Designing a minibinder for a Microbacterium fandaimingii iron chaperone

The target is an iron chaperone from Microbacterium fandaimingii, or possibly one domain of it.

Target sequence: MTTAETAPAGGFTDDERAAIKTRAAELRAEGKKGAKKADDLQAVIDAVAKMPPADRELAERVHSTITATAPELAPKTWYGMPAYANAEGKIVVTFKHSGKFKTRYSTIEFQDAAILDEGDIWPVSWAIPAWTPTVEATIVKAVAAAIRSS

Starting binder: SMTIEELVEKLQANPEGDKRLMMQLIELMLQEAAGFGRHNRKNPKKRKKLIKEFRKILKQLSNQLTEEDQEFLMDILIDLMQ

Computed backbone of the complex, before any changes:
């Protein structure tokens, strides 16, 4: 079965519309003062808890690995997905679980703030169908590299 | 990165669409709407101008956004500006 939502010609899927609504709510919340760090972490915990069980288990391992490797990154949500921001508030890496947009695999994706530069071309996004030691080692290496200049 | 204007130009140059670029444009529009809500919400002239700008941008992409998509996005942007 296709995991990608069938995109109607010229239309957003229900999952895409929901993601856009969630992003607007995130942006509204960012304008409020208070104990934002604790609220942001709780939002990640809540987002993971809502995932299908297999995705949830994967998301938990990814979260533990990223936070252990780079404790200076602050967990938050971005379009309802776990994300990890640097001290300037820029998203460095995100985790997109397979069930969110009905794909064959989950994805870990590094954003512009990630300093993964190596030669003339380098990977910034990985597909993760299941957790293995190779997956863990790859994430540790990429996350450590992504923050080395901060 | 790219400005809203640059993203619109790139999307117009690709009539089949590019979901990645479209989502980048939407992110910037959402950020601009949220910024208005934080800094300018009590200025009806600026509000009217920004709403008109958002409608113009979405209309320029009518070959990639249905009328329903445009209305959905405008509702969210307007709500975020409050």
């Amino acid at each position: 079965m296709t995991t990608a939502e069938t995109a109607p010609a010229g239309g957003f899927t229900d999952d895409e519309r929901a993601a856009i609504k969630t992003r607007a709510a995130e942006l509204r919340a960012e304008g409020k003062k208070g104990a934002k760090k604790a609220d942001d972490l709780q939002a990640v915990i809540d987002a993971v808890a809502k995932m299908p069980p297999a995705d949830r288990e994967l998301a938990e391992r990814v979260h533990s690995t990223i936070t252990a490797t780079a404790p200076e990154l602050a967990p938050k949500t971005w379009y309802g997905m776990p994300a990890y921001a640097n001290a300037e508030g820029k998203i460095v890496v995100t985790f997109k679980h397979s069930g969110k947009f009905k794909t064959r695999y989950s994805t870990i994706e590094f954003q512009d703030a990630a300093i993964l530069d190596e030669g003339d071309i380098w990977p910034v996004s990985w597909a993760i169908p299941a957790w293995t030691p190779t997956v863990e080692a790859t994430i540790v290496k990429a996350v450590a590299a992504a923050i080395r200049s901060s | 990165s790219m400005t809203i204007e640059e993203l619109v130009e790139k999307l117009q140059a690709n009539p089949e669409g590019d979901k990645r670029l479209m989502m980048q444009l939407i992110e910037l529009m959402l950020q601009e709407a949220a910024g208005f809500g934080r800094h300018n919400r009590k200025n009806p002239k600026k509000r009217k101008k920004l709403i008109k700008e958002f409608r113009k941008i979405l209309k320029q992409l009518s070959n990639q956004l249905t009328e329903e998509d445009q209305e959905f996005l405008m509702d969210i942007l307007i709500d975020l500006m409050q």

All structures and binding outcomes here are computer predictions, not measurements.

1. L65V shortens a binder loop leucine that rests against the target's Phe12. With this swap, the predicted verdict for binding is no change, so the parent sequence stays. Valine falls short of Phe12 and only grazes the target's Gly10, which suggests the leucine's contact is dispensable.

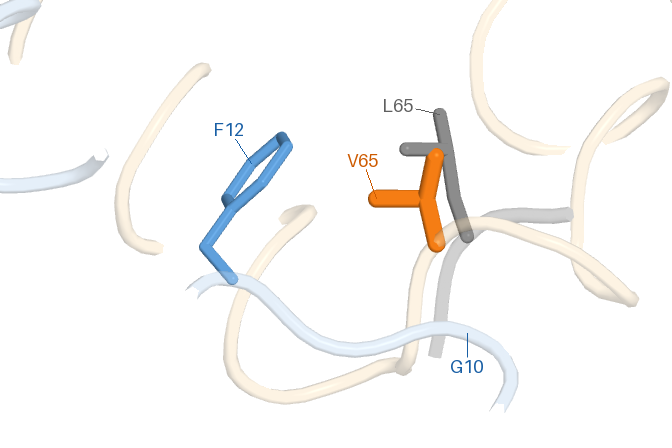
L65V beside the target's Gly10 and Phe12, with the old side chain gray, the new one orange and target residues blue. Only one of the repeated predictions is pictured each time, with dashes for its possible hydrogen bonds; the text goes by what most predictions agree on, which may be fewer bonds.

2. L80Y replaces a leucine in the binder's fourth helix that lies against the target's Ala24 and Arg28. Once it is in the sequence, predicted affinity is lower. Tyrosine hydrogen-bonds to the backbone of the target's Leu27 and Arg28 but leaves Ala24, and binder Asp79 loses its backbone hydrogen bond with Arg28. The new bonds apparently do not repay the disturbed fit.

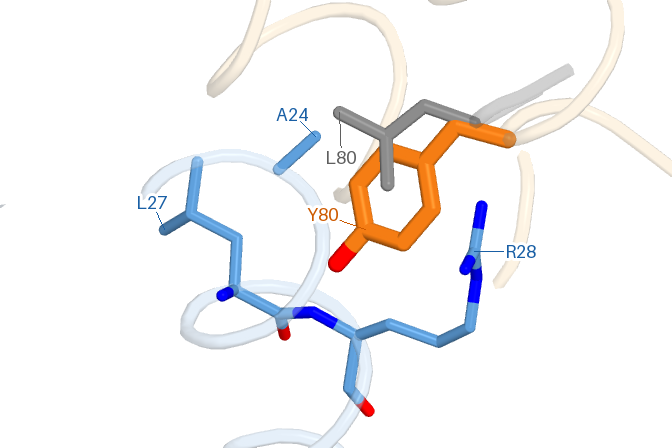
L80Y with the target's Ala24, Leu27 and Arg28.

3. K10A removes a lysine in the binder's first helix that has no steady contact with the target. Introducing it raises predicted binding, and this mutant becomes the parent sequence. Alanine makes no steady contact either, so the interface offers no explanation, though alanine does generally favor helices.

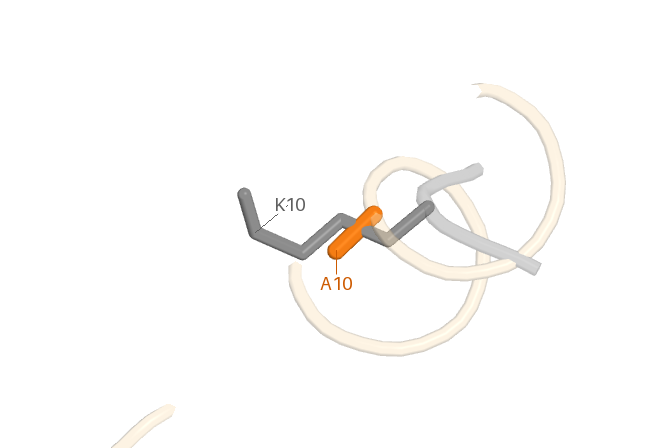
K10A, with no target residue near enough to be drawn.

4. T66Y+L80W changes a binder loop threonine that brushes the target's Gly10, plus the leucine on the target's Ala24 and Arg28. The predicted call: worse. Tyr66 spreads over the target's Pro8 to Gly10, Trp80 trades Ala24 for Leu27, and binder Asp69 loses its hydrogen bond to the target's Phe12 backbone. Either swap could be responsible, although leaving Ala24 echoes L80Y.

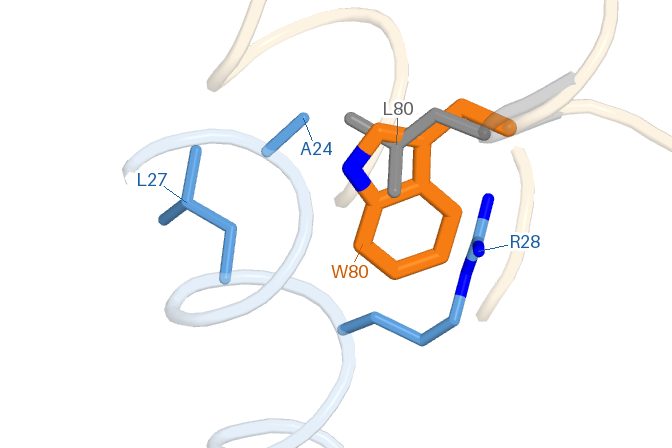
L80W with the target's Ala24, Leu27 and Arg28.

5. A34Y enlarges an alanine in the binder's second helix that just reaches the target's Leu27. After this swap, the binder is predicted to hold on about as tightly as the parent sequence, which is retained. The ring settles against the target's Leu27 and Arg28 while binder Arg38 comes off the target's Gly31, so gain and loss may cancel.

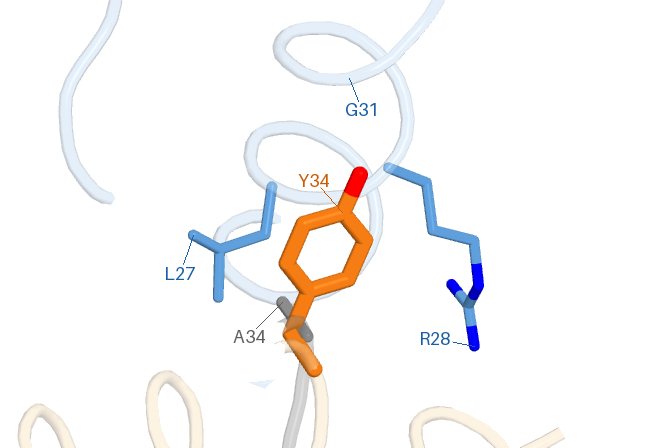
A34Y with the target's Leu27, Arg28 and Gly31.

6. E27P replaces a glutamate in the binder's second helix that forms a salt bridge with the target's Arg23 and a hydrogen bond with its Tyr79. If proline is introduced, the predicted verdict is severe impairment. It still touches Tyr79, but both polar links are gone. Proline also strains helices, so the cost could come from the backbone as well as the missing charge.

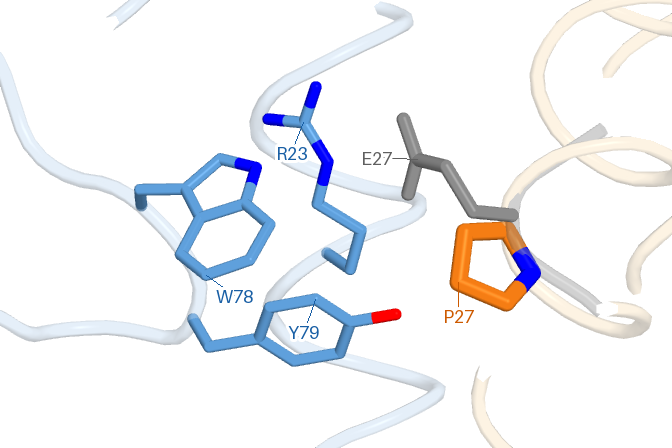
E27P with the target's Arg23, Trp78 and Tyr79.

7. E27R+F72Y reverses the charge of that glutamate and adds a hydroxyl to binder Phe72, which sits among the target's Phe12, Arg17, Ile20 and Lys21. Once both are in, predicted affinity is far lower. Binder Arg27 finds no steady partner, plausibly repelled by the target's Arg23. Tyr72 keeps only Arg17, hydrogen-bonding to its backbone. This mutant alone cannot apportion the damage.

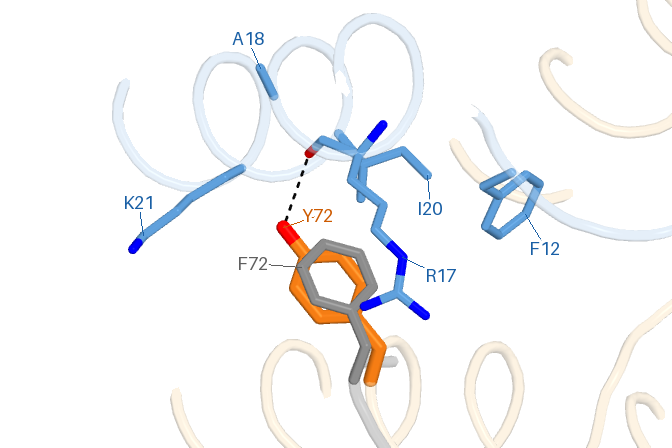
F72Y with the target's Phe12, Arg17, Ala18, Ile20 and Lys21.

8. M23F puts a ring in place of a methionine in the binder's second helix that leans on the target's Ile20. Introducing it raises predicted binding, and the swap joins K10A in the parent sequence. Phenylalanine keeps Ile20 and also reaches the target's Met1, Thr3, Phe12 and Glu16. A broad, rigid side chain probably covers this surface better than a slender, flexible one.

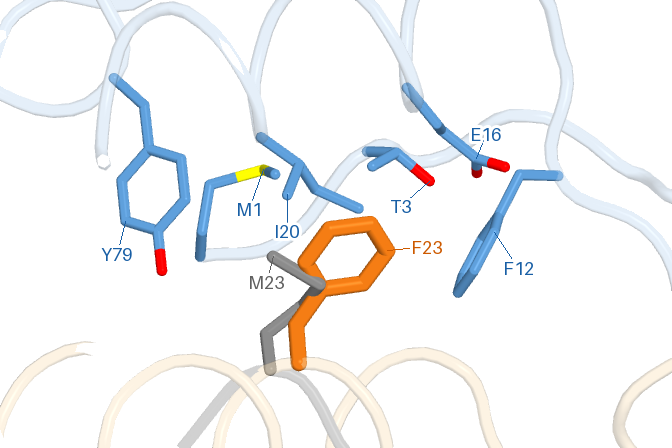
M23F with the target's Met1, Thr3, Phe12, Glu16, Ile20 and Tyr79.

9. F72Y now comes alone, changing the binder ring that in this parent sequence contacts the target's Arg17, Ile20 and Lys21. The predicted call: much worse. Tyrosine again bonds to the Arg17 backbone and gives up Ile20 and Lys21. The hydroxyl seems to draw the ring out of its nonpolar seat, and this swap could by itself account for the drop in mutant 7.

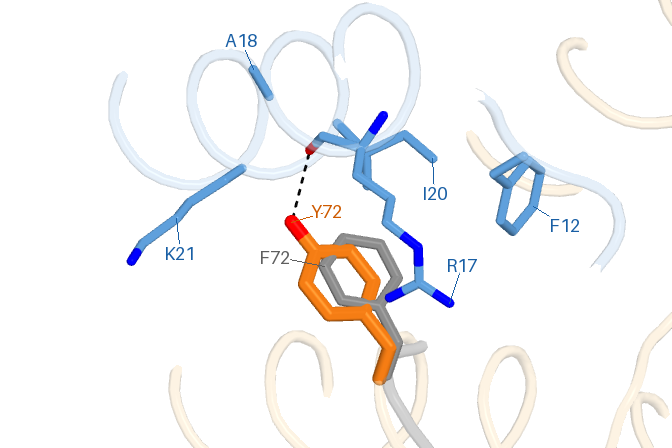
F72Y with the target's Phe12, Arg17, Ala18, Ile20 and Lys21.

10. E27F+F72N replaces the binder glutamate linked to the target's Arg23 and Tyr79, along with the ring on the target's Arg17, Ile20 and Lys21. After these swaps, the binder is predicted to hold on far more loosely than the parent sequence. Phe27 lies against Ile20 and Arg23 but cannot form a salt bridge, and the small, polar Asn72 has no steady contact. Either loss might be enough.

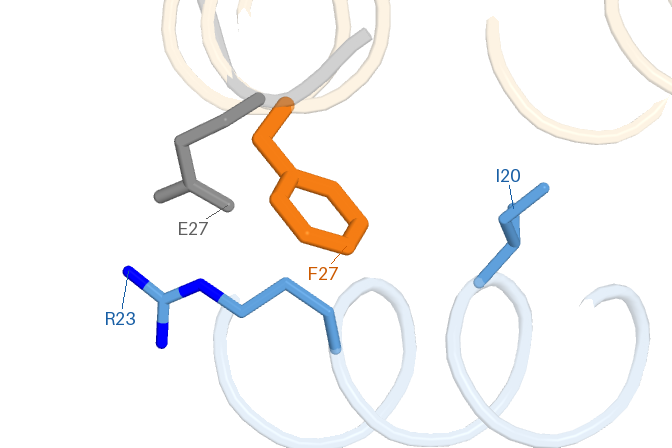
E27F with the target's Ile20 and Arg23, the old binder laid onto the new pose.

11. D69K flips the charge of an aspartate in the binder's fourth helix that hydrogen-bonds to the target's Phe12 backbone and forms a salt bridge with its Arg17. With lysine introduced, the predicted verdict is severe impairment. It lies along the target's Gly10 to Phe12 but makes neither polar link. New hydrogen bonds elsewhere do not compensate, suggesting that the spot beside Arg17 needs an acid.

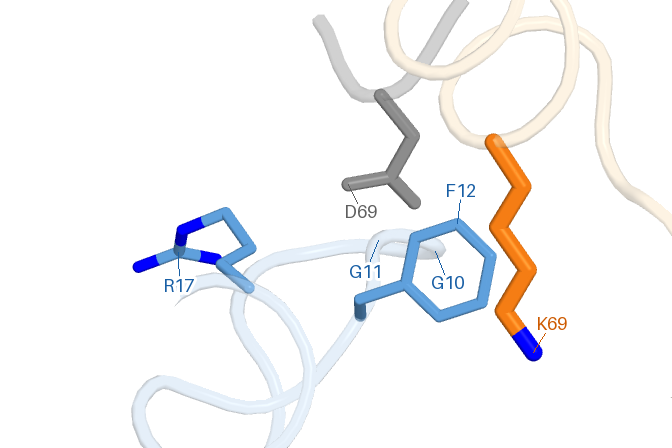
D69K with the target's Gly10, Gly11, Phe12 and Arg17.

12. L30F enlarges a leucine in the binder's second helix that rests on the target's Arg23. Once it is in the sequence, predicted affinity is far lower. The ring moves to the target's Ile20, Ala24 and Leu27, while binder Ile26 comes off Ile20 and binder Glu27 stops packing against the target's Tyr79. The extra bulk likely pushes its neighbors out of place.

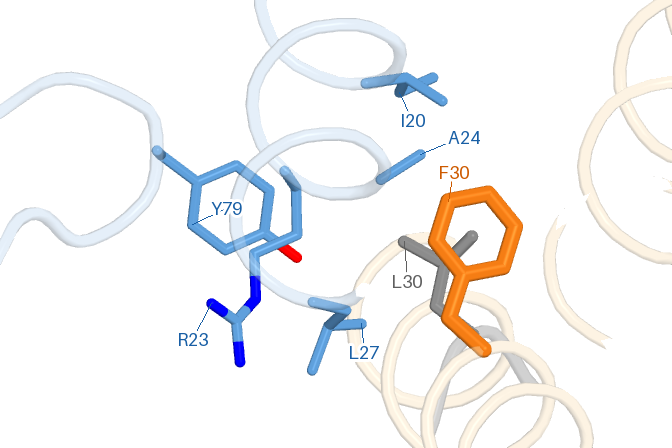
L30F with the target's Ile20, Arg23, Ala24, Leu27 and Tyr79.

13. I26V+E27D shortens adjacent binder residues: the isoleucine on the target's Phe12 and Ile20, and the glutamate on its Arg23 and Tyr79. Introducing the pair raises predicted binding, and both enter the parent sequence. Val26 keeps Ile20. Asp27 preserves the salt bridge and now hydrogen-bonds to the target's Trp78 as well as Tyr79, while binder Phe23 moves from the target's Met1 and Thr3 to Tyr79. Shorter side chains may let the helix sit closer, but neither swap can be credited separately.

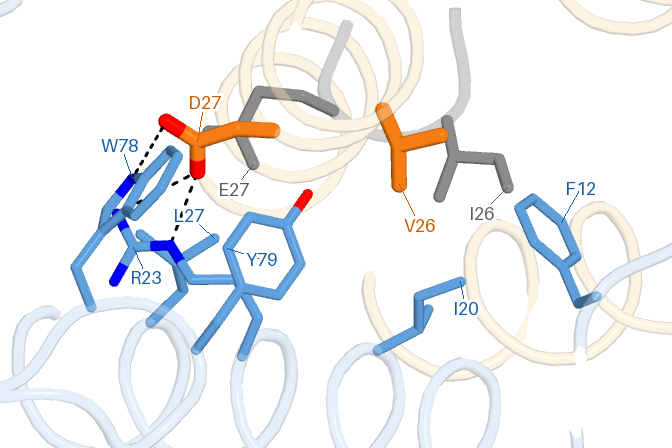
I26V+E27D with the target's Phe12, Ile20, Arg23, Leu27, Trp78 and Tyr79.

14. F23W enlarges the binder ring that now touches the target's Phe12, Glu16 and Tyr79. The predicted call: no difference, so phenylalanine stays. Tryptophan gives up Phe12, picks up the target's Ile20 and Phe101, and keeps the backbone hydrogen bond with Tyr79. There seems to be room for a larger aromatic, but no reward.

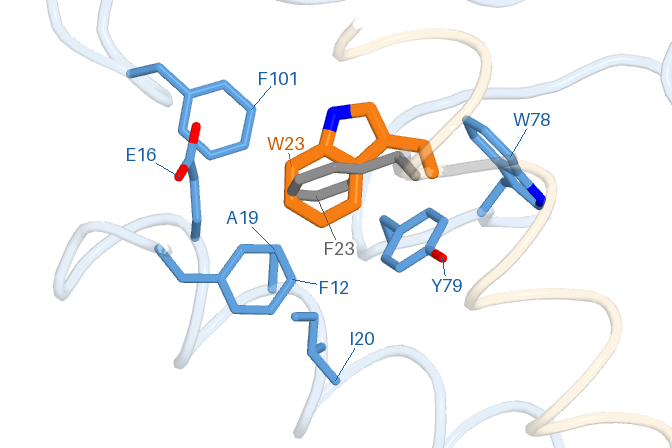
F23W with the target's Phe12, Glu16, Ala19, Ile20, Trp78, Tyr79 and Phe101.

15. F23L trades the same ring, on the target's Phe12, Glu16 and Tyr79, for a smaller aliphatic side chain. After this swap, the binder is predicted to hold on more loosely than the parent sequence. Leucine retains only Tyr79. Taken with methionine and tryptophan, this suggests that the position benefits from an aromatic's breadth.

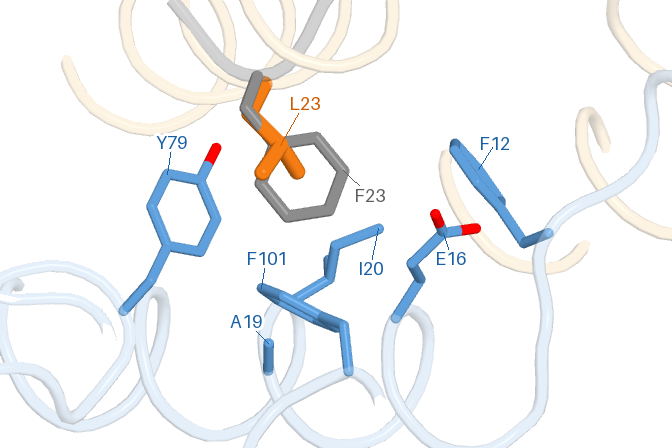
F23L with the target's Phe12, Glu16, Ala19, Ile20, Tyr79 and Phe101.

16. R38K+L80F changes the binder arginine touching the target's Gly31 and the leucine on its Ala24 and Arg28. If both are introduced, the predicted verdict is no change, and neither is kept. Lys38 has no steady contact. Phe80 adds the target's Leu27 while staying on Ala24, unlike tyrosine or tryptophan. That may be why it is tolerated, though the two swaps could mask each other.

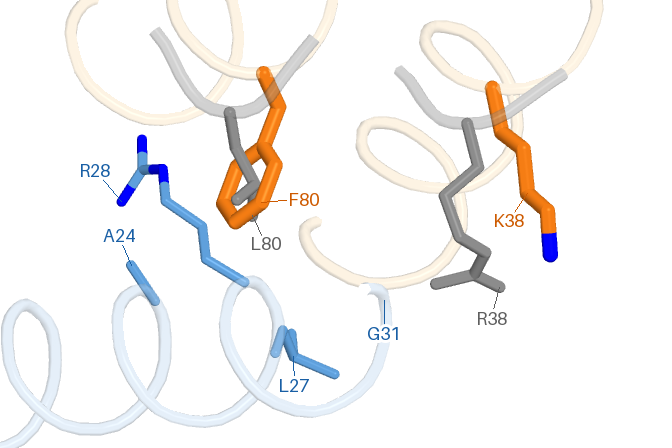
R38K+L80F with the target's Ala24, Leu27, Arg28 and Gly31.

17. R20N+R41I removes two binder arginines, one in the second helix that skims the target's Glu109 and one in a loop with no steady contact. Once both are in, predicted affinity is lower, and the mutant is dropped. The replacements make no more contact than the arginines did, while binder Phe23 slips off the target's Phe12 and binder Ile76 off its Lys21. The cause is unclear and may be indirect.

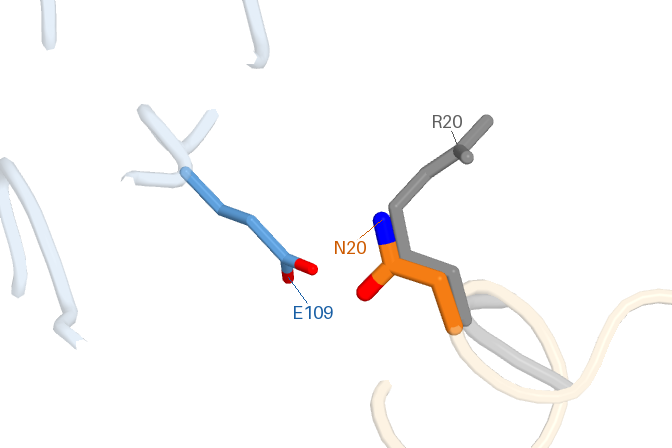
R20N with the target's Glu109.

The best design overall is mutant 13, carrying K10A+M23F+I26V+E27D. It is predicted to bind far better than the starting binder, with a confidently modelled interface.

Final binder: SMTIEELVEALQANPEGDKRLMFQLVDLMLQEAAGFGRHNRKNPKKRKKLIKEFRKILKQLSNQLTEEDQEFLMDILIDLMQ

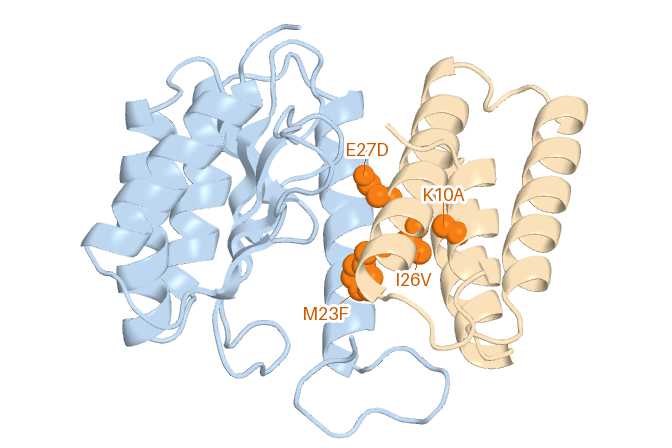
The final complex, with the target pale blue, the binder pale orange and the side chains that differ from the start as orange spheres.

So what does this target want? The predictions favor nonpolar side chains from the binder's second and fourth helices against Phe12 and the target helix running from Glu16 to Gly31, with acids facing that helix's arginines. Binder position 69 suits aspartate, paired with the target's Arg17. Position 27 suits an acid beside the target's Arg23, Trp78 and Tyr79, with aspartate plus Val26 the best combination tried. Binder Asp79 also pairs with the target's Arg28, though it is never varied.

Among the binder's nonpolar positions, the predictions favor phenylalanine at 72, phenylalanine or tryptophan at 23, leucine at 30, and a residue at 80 that stays on the target's Ala24. Positions 34 and 65 look more forgiving. They argue against proline at 27, a positive charge at 69, a hydroxyl on the ring at 72 or 80, and extra bulk at 30. A new contact is worth little here if it displaces the ones already in place.